# Nanobody edits against a response regulatory domain-containing protein

The target was a bacterial response regulatory domain-containing protein.

Target sequence: MKILLVDDEKELVSTLAERLSLRDIEADWVTSGEEAIQNTESKTYDIAVLDVKMPKIGGIELKKKLEEKNPGLKYIFITGHGSEDDFKAASNEKGAEYYLVKPVNIDDLVIKMKEICLKKEQV

Starting nanobody, numbered sequentially along the chain: QVQLVESGGGLVQAGGSLRLSCAASGSTFSSYDMGWYRQAPGKQRDFLAVILGNGAASYADSVKGRFTISRDNAKNTAYLQMNSLKVEDTAVYYCAAVRGGSSPTPYWGQGTQVTVSS

Predicted structure:
């Protein structure tokens, strides 16, 4: 299972990647939507974890761009606490698998990834 | 690789309970996360619950509060306790095992039939 983490908060996303590695989950991380698009052009990912609120290209718009060229890619959104618009947008996004509210609990993130993995690998 | 065998299915009246077991062999059980799914005739396979190696668990909304996933690493077995069963819970129930790393392909059991009569 190969993960792309996208969040403009560098310390958050690099810490998530480190915590995932302790659970034997390989994750690349980037801090912008543009970098995420570039990474998906050179590597294949199973799950993209997208912060909803980012400068220039937010997570919802980014998913729409990524799914055009990455049909097997699945998505988890991370939303800010008390952000009603982000929460509603993420929960209503077609093809989105799940969303989580900051601060991210690593066990909740891993659970959502495993749920997606099981659904994606139908018999 | 791991091999999975479900058991504990059968016929039960609505409101009743069943406990499903998933016995694992052929590999280190504690390195797998375990899940339960079900499939009714003519429908897609539905996710029910997952339990991580460390015991953290999550449930689909449709079964939350009625079903409990658990594991016994010493017995290489995962369980699904199903309470307050409804006719709509009638399905073939499957367990699955997923190891971390670069290959997320799950191992599936053969399934066990659960039939809930009104």
């Amino acid at each position: 299972m190969k993960i792309l983490l996208v969040d403009d908060e560098k310390e958050l996303v690099s810490t998530l990647a480190e915590r995932l590695s302790l659970r034997d989950i390989e994750a690349d991380w980037v801090t912008s939507g543009e970098e995420a698009i570039q990474n998906t052009e050179s590597k294949t990912y199973d799950i993209a974890v997208l912060d909803v609120k980012m400068p220039k290209i937010g997570g919802i718009e980014l998913k729409k761009k990524l799914e055009e060229k990455n049909p097997g890619l699945k998505y988890i959104f991370i939303t800010g606490h008390g952000s009603e618009d982000d929460f509603k947008a993420a929960s209503n996004e077609k093809g989105a698998e799940y969303y989580l509210v900051k601060p991210v609990n690593i066990d909740d993130l891993v659970i959502k990834m495993k749920e997606i993995c099981l659904k994606k690998e139908q018999v | 690789q791991v091999q999975l065998v479900e058991s504990g299915g059968g016929l039960v009246q609505a409101g009743g309970s069943l406990r499903l077991s998933c016995a694992a062999s052929g590999s280190t059980f504690s390195s797998y996360d375990m899940g339960w799914y079900r499939q009714a005739p003519g429908k897609q396979r539905d996710f029910l619950a997952v339990i991580l190696g460390n015991g953290a668990a999550s449930y689909a909304d449709s079964v939350k509060g009625r079903f409990t996933i658990s594991r016994d690493n010493a017995k290489n077995t995962a369980y699904l306790q199903m309470n307050s069963l409804k006719v709509e819970d009638t399905a073939v129930y499957y367990c699955a095992a997923v190891r971390g790393g670069s290959s997320p392909t799950p191992y599936w059991g053969q399934g066990t039939q659960v039939t809930v009569s009104s």

All structures, and every call on whether an edit strengthened, weakened or preserved binding, were computed rather than measured.

## D33W/V50I/N54Y/S58Y

For D33W/V50I/N54Y/S58Y, the predicted call was weaker binding than the starting design. The variant added three aromatic side chains across CDR1 and CDR2, but neither it nor the start could be placed reliably on the target, so no contacts explained the result. The start remained the running best.

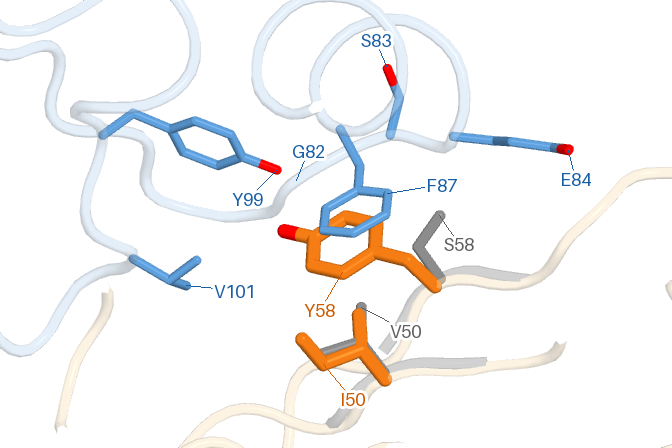
S58Y and V50I near target E84, F87 and Y99, with the old binder laid onto the new pose (old side chains gray, new ones orange, target residues blue). The close-ups each come from a single predicted structure, whose polar contacts are dashed; some don't hold up in repeat predictions, and the text doesn't count them.

## D33Q/G35L/G101M/S103L

In silico, D33Q/G35L/G101M/S103L lowered affinity for the target. It removed a charge from CDR1 and added hydrophobic bulk there and in CDR3. The binding mode stayed uncertain, and the edits were dropped.

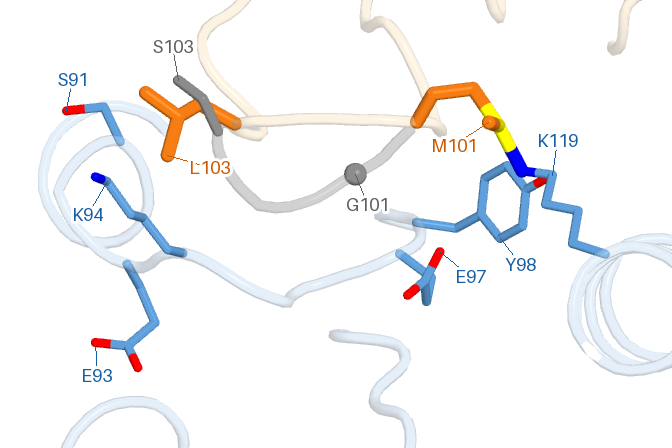
G101M and S103L near target K94, E97 and Y98, with the old binder laid onto the new pose.

## V50K/L52N/A56K/S58R

Binding-wise, the V50K/L52N/A56K/S58R variant was predicted to be impaired relative to the start. CDR2 became more polar and positively charged, again without a dependable pose to interpret. The edits were not kept.

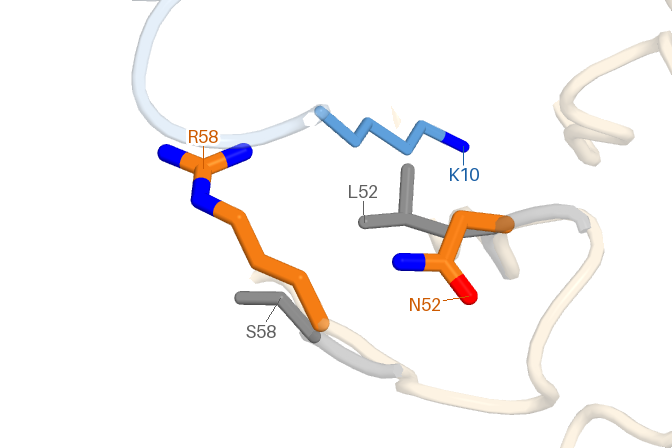
L52N and S58R near target K10, with the old binder laid onto the new pose.

## V50Y/S58F/G101L/P106F

Per the model, V50Y/S58F/G101L/P106F probably impaired recognition of the target. Large, mostly nonpolar side chains in CDR2 and CDR3 did not settle the binder on a site, and the start was still the running best.

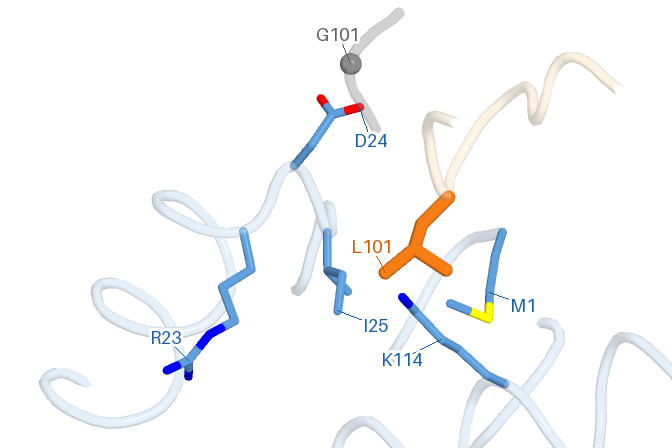
G101L near target M1, D24 and K114, with the old binder laid onto the new pose.

## A56V/Y59S/S102D/P104R

The prediction for A56V/Y59S/S102D/P104R was enhanced binding. The binder now had a defined pose, with V56 in CDR2 resting against target helix residues D107 and I111. In CDR3, D102 only grazed target K114, while binder S59 and R104 made no consistent contact.

Valine offers more nonpolar surface than alanine, which plausibly suited target I111, although no variant isolated that edit. All four edits were carried into the running best.

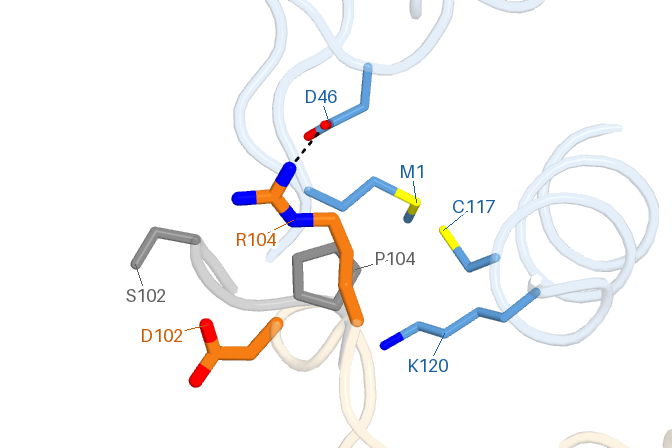
P104R and S102D with target M1, D46, C117 and K120.

## T105P

In silico, T105P raised affinity by a large margin. Binder T105 had made no lasting contact, whereas the proline lay against target L118 and E121. Elsewhere in CDR3, the G100 backbone gained a hydrogen bond to target K114, and the G101 backbone gained one to the backbone of target D24. Framework Y37 lost its packing against target L118.

Proline supplies a nonpolar ring and restricts the backbone, so it may have both covered the target leucine and held the loop in a shape suited to hydrogen bonding. The edit was kept.

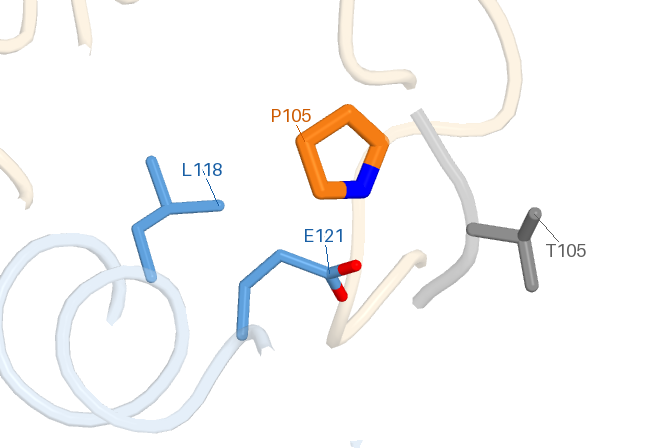
T105P beside target L118 and E121, with the old binder laid onto the new pose.

## L52F/V56I/A57P/G101E

The L52F/V56I/A57P/G101E variant was severely impaired in predicted binding. In the running best, L52 had packed against target V110 and I111, V56 against target D107 and I111, and A57 had brushed that same isoleucine. The G101 backbone had hydrogen bonded to the backbones of target M1 and D24.

The variant had no reliable pose. Larger side chains may have crowded the helix, or the proline and the loss of glycine may have distorted the loops. None of the edits was retained.

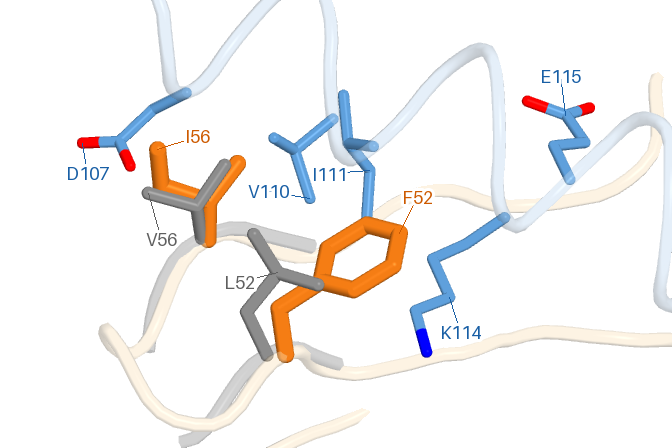
L52F and V56I near target D107, V110 and I111, with the variant laid onto the earlier design's pose.

## G100Q

Per the model, G100Q greatly impaired recognition of the target. Binder G100 had formed a backbone hydrogen bond to target K114, but Q100 only skimmed target R23 and K114. Binder G101 also lost its bond to target D24, and binder V98 came away from target L118.

Two gains did not compensate: binder Y37 packed against target L118, and the binder D102 backbone bonded to target K114. Glycine allows backbone angles that other residues resist, and this version of the loop may have needed that freedom. The running best kept G100.

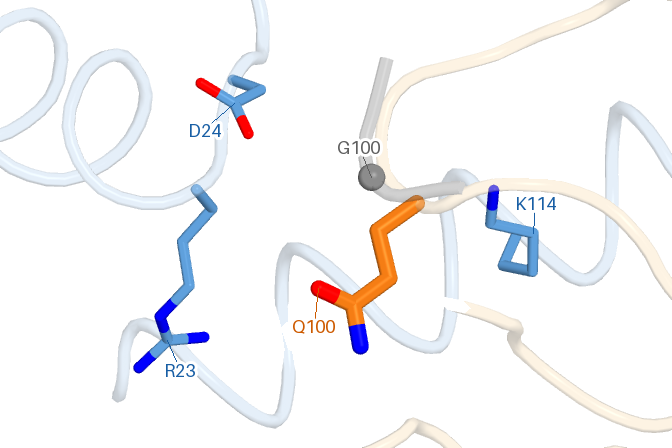
G100Q with target R23, D24 and K114.

## G101D/D102E/S103V/P105Y

For G101D/D102E/S103V/P105Y, the predicted call was much weaker binding. These CDR3 positions had contacted target M1, D24, K114, C117, L118 and E121, but the pose now shifted. Binder D101 and E102 made backbone hydrogen bonds to target I106 and R19, respectively. Binder V103 sat against target L16, V104 and I106, with a backbone bond to V104, and binder Y105 met target L12.

Meanwhile, binder F47 and V50 left target L118, and binder N54 lost its hydrogen bond to target D107. The new contacts apparently could not replace the hold on that helix, and the variant was dropped.

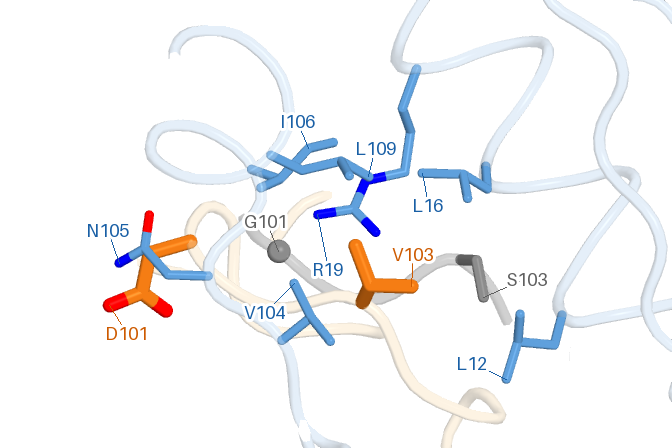
S103V and G101D near target L16, V104 and I106, with the old binder laid onto the new pose.

## S31R/G100Q/S103G/P106R

In silico, S31R/G100Q/S103G/P106R raised affinity for the target. This time Q100 preserved the backbone hydrogen bond to target K114, and the binder D102 backbone added another, although binder G101 lost its bond to target D24. Where S103 had packed against target M1 and C117, G103 only lightly touched those residues and target L118. Binder positions 31 and 106 had no steady contact before or after.

Because G100Q alone had been harmful, its effect seemed to depend on its companions. Glycine at 103 may have restored flexibility lost at 100, but the arginines could also have contributed indirectly. This variant became the running best.

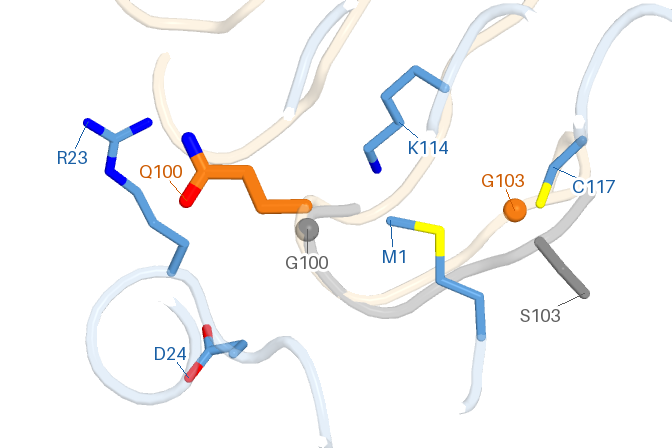
G100Q and S103G with target M1, R23, D24, K114 and C117.

## D33T/Q100I/G101F/R104L

Binding-wise, D33T/Q100I/G101F/R104L was computed to be far worse. Target K114 had been held by a salt bridge from binder D33 and a backbone bond from binder Q100. Binder G101 had bonded to the backbone of target M1, and binder R104 had grazed target L118 and E121.

No trustworthy pose remained. Threonine cannot supply the charge that paired with the lysine, and the hydrophobic edits may also have reshaped CDR3. The running best was unchanged.

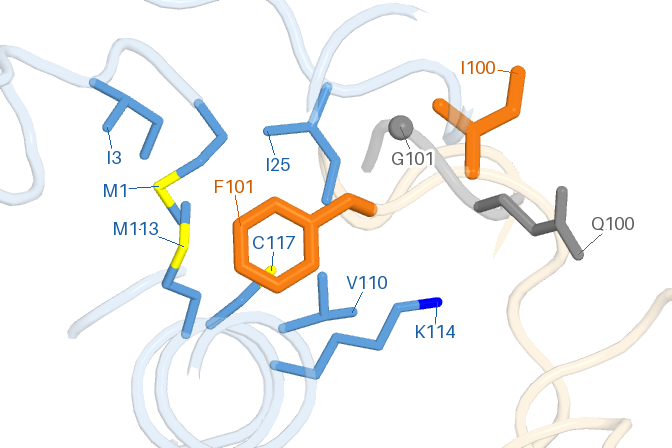
G101F and Q100I with target M1, I25, V110, K114 and C117.

## Q100P/D102Y/G103S/R104I

According to the model, Q100P/D102Y/G103S/R104I sharply weakened recognition. Binder P100 packed against target D24 but lacked the glutamine's backbone bond to target K114, while binder Y102 kept its own. Binder S103 sat closer to target M1 and C117 than glycine had, and position 104 stayed peripheral, brushing target E121.

A stiffer loop with a poorer hold on the lysine was one possible explanation. The edits were discarded.

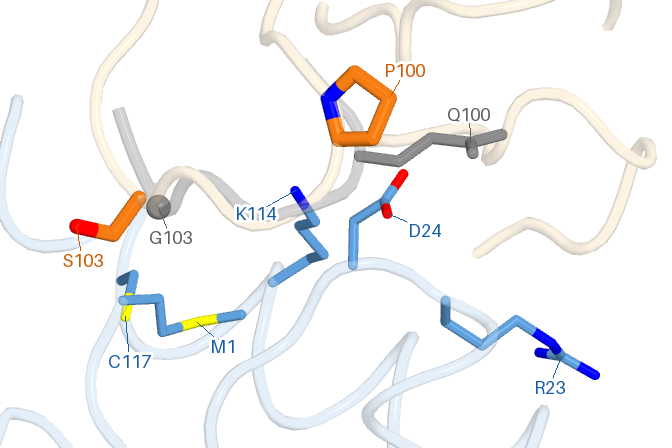
G103S and Q100P with target M1, D24, K114 and C117.

## D33S/L52V/S58N/G103Q

The prediction for D33S/L52V/S58N/G103Q was a large loss of binding, and the binder could no longer be placed with confidence. The edits removed the acid paired with target K114 and shortened the leucine covering target V110 and I111. They also replaced S58, which had packed against target I111 and hydrogen bonded to target E115, and added bulk near target M1 and C117. Any of these could have mattered, and none was carried forward.

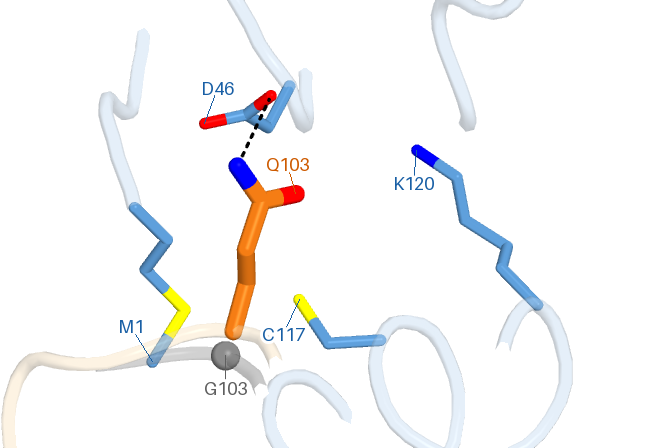
G103Q with target M1, D46, C117 and K120.

## V56I/Q100I/D102Y/G103S

In silico, V56I/Q100I/D102Y/G103S lowered affinity steeply. Binder I56 kept the valine's contacts, and binder Y102 kept the backbone bond to target K114. Binder I100 lost its bond, only skimming target R23 and K114.

Packing was gained between binder S103 and target M1 and C117, binder Q44 and target Q122, and binder L52 and target K114. As in the Q100P-containing variant, the missing bond or the loss of G103 may have outweighed the added packing, though both variants also shared D102Y. The running best stood.

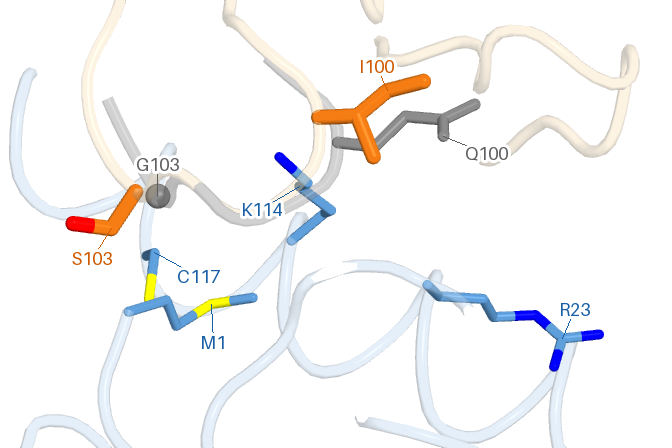
G103S and Q100I with target M1, R23, K114 and C117.

## V50I/S58Y/R99K/G103D

Modelled binding of the V50I/S58Y/R99K/G103D variant was heavily impaired. Binder I50 retained target L118 but lost target I111, while Y58 kept the serine's contacts and added packing against target E115. Framework F47 lost its contact with that glutamate, and binder K99 lacked the backbone bond R99 had made to target K114.

Binder D103 packed against target M1 and C117 but brought its negative charge close to target D46. Repulsion there and the lost contacts were plausible causes, and the edits were not kept.

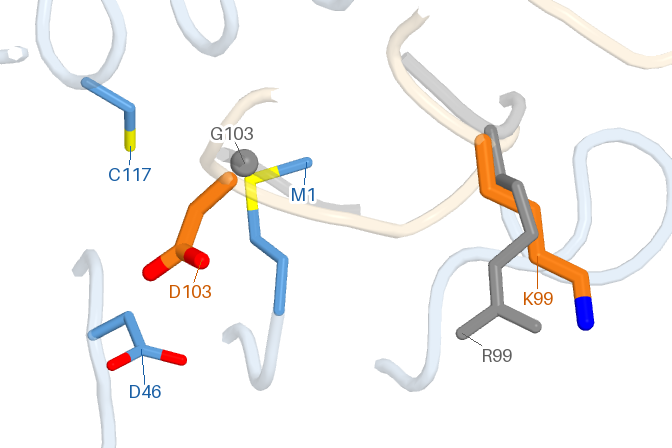
G103D and R99K with target M1, D46 and C117.

## S31R/A56V/Y59S/G100Q/S102D/S103G/P104R/T105P/P106R

The best design overall combined these edits. It was predicted to bind far better than the start, with a confidently modelled interface.

Final sequence: QVQLVESGGGLVQAGGSLRLSCAASGSTFSRYDMGWYRQAPGKQRDFLAVILGNGVASSADSVKGRFTISRDNAKNTAYLQMNSLKVEDTAVYYCAAVRQGDGRPRYWGQGTQVTVSS

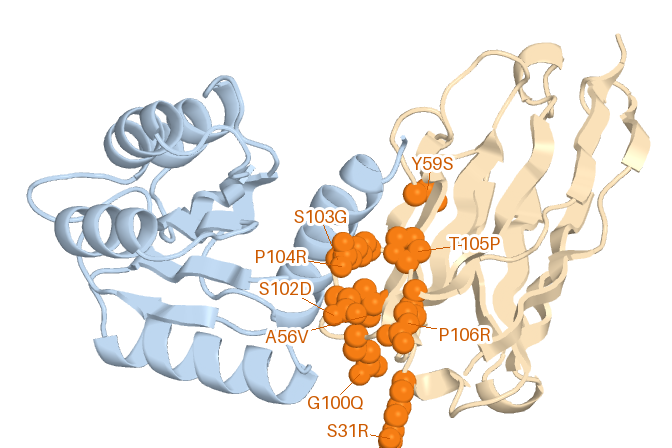
The whole final complex, with the target pale blue, the binder pale orange and side chains that differ from the start as orange spheres.

## What the predictions favored

The predictions favored nonpolar cover along the target helix carrying V110, I111 and L118. Medium-sized aliphatic residues at binder V50, L52 and V56 surrounded target I111, while binder Y37, F47, V50, V98 and P105 gathered around target L118. Proline at 105 was the only gain traced to a single edit. Small polar side chains at binder N54 and S58 hydrogen bonded to target D107 and E115.

Target K114 was the polar focus, best served by an acid at binder position 33 and by the backbones of binder R99, Q100 and D102. Loop shape therefore seemed central in CDR3. The favored loop had glycine at 101, bonded to the backbone of target M1, and carried glutamine at 100 successfully only in a combination that included glycine at 103.

The predictions argued against removing binder D33, replacing binder G101, enlarging the CDR2 contact residues, loading CDR3 with bulky hydrophobic groups or placing an acid near target D46. Each of these cautions was inferred from variants carrying several edits.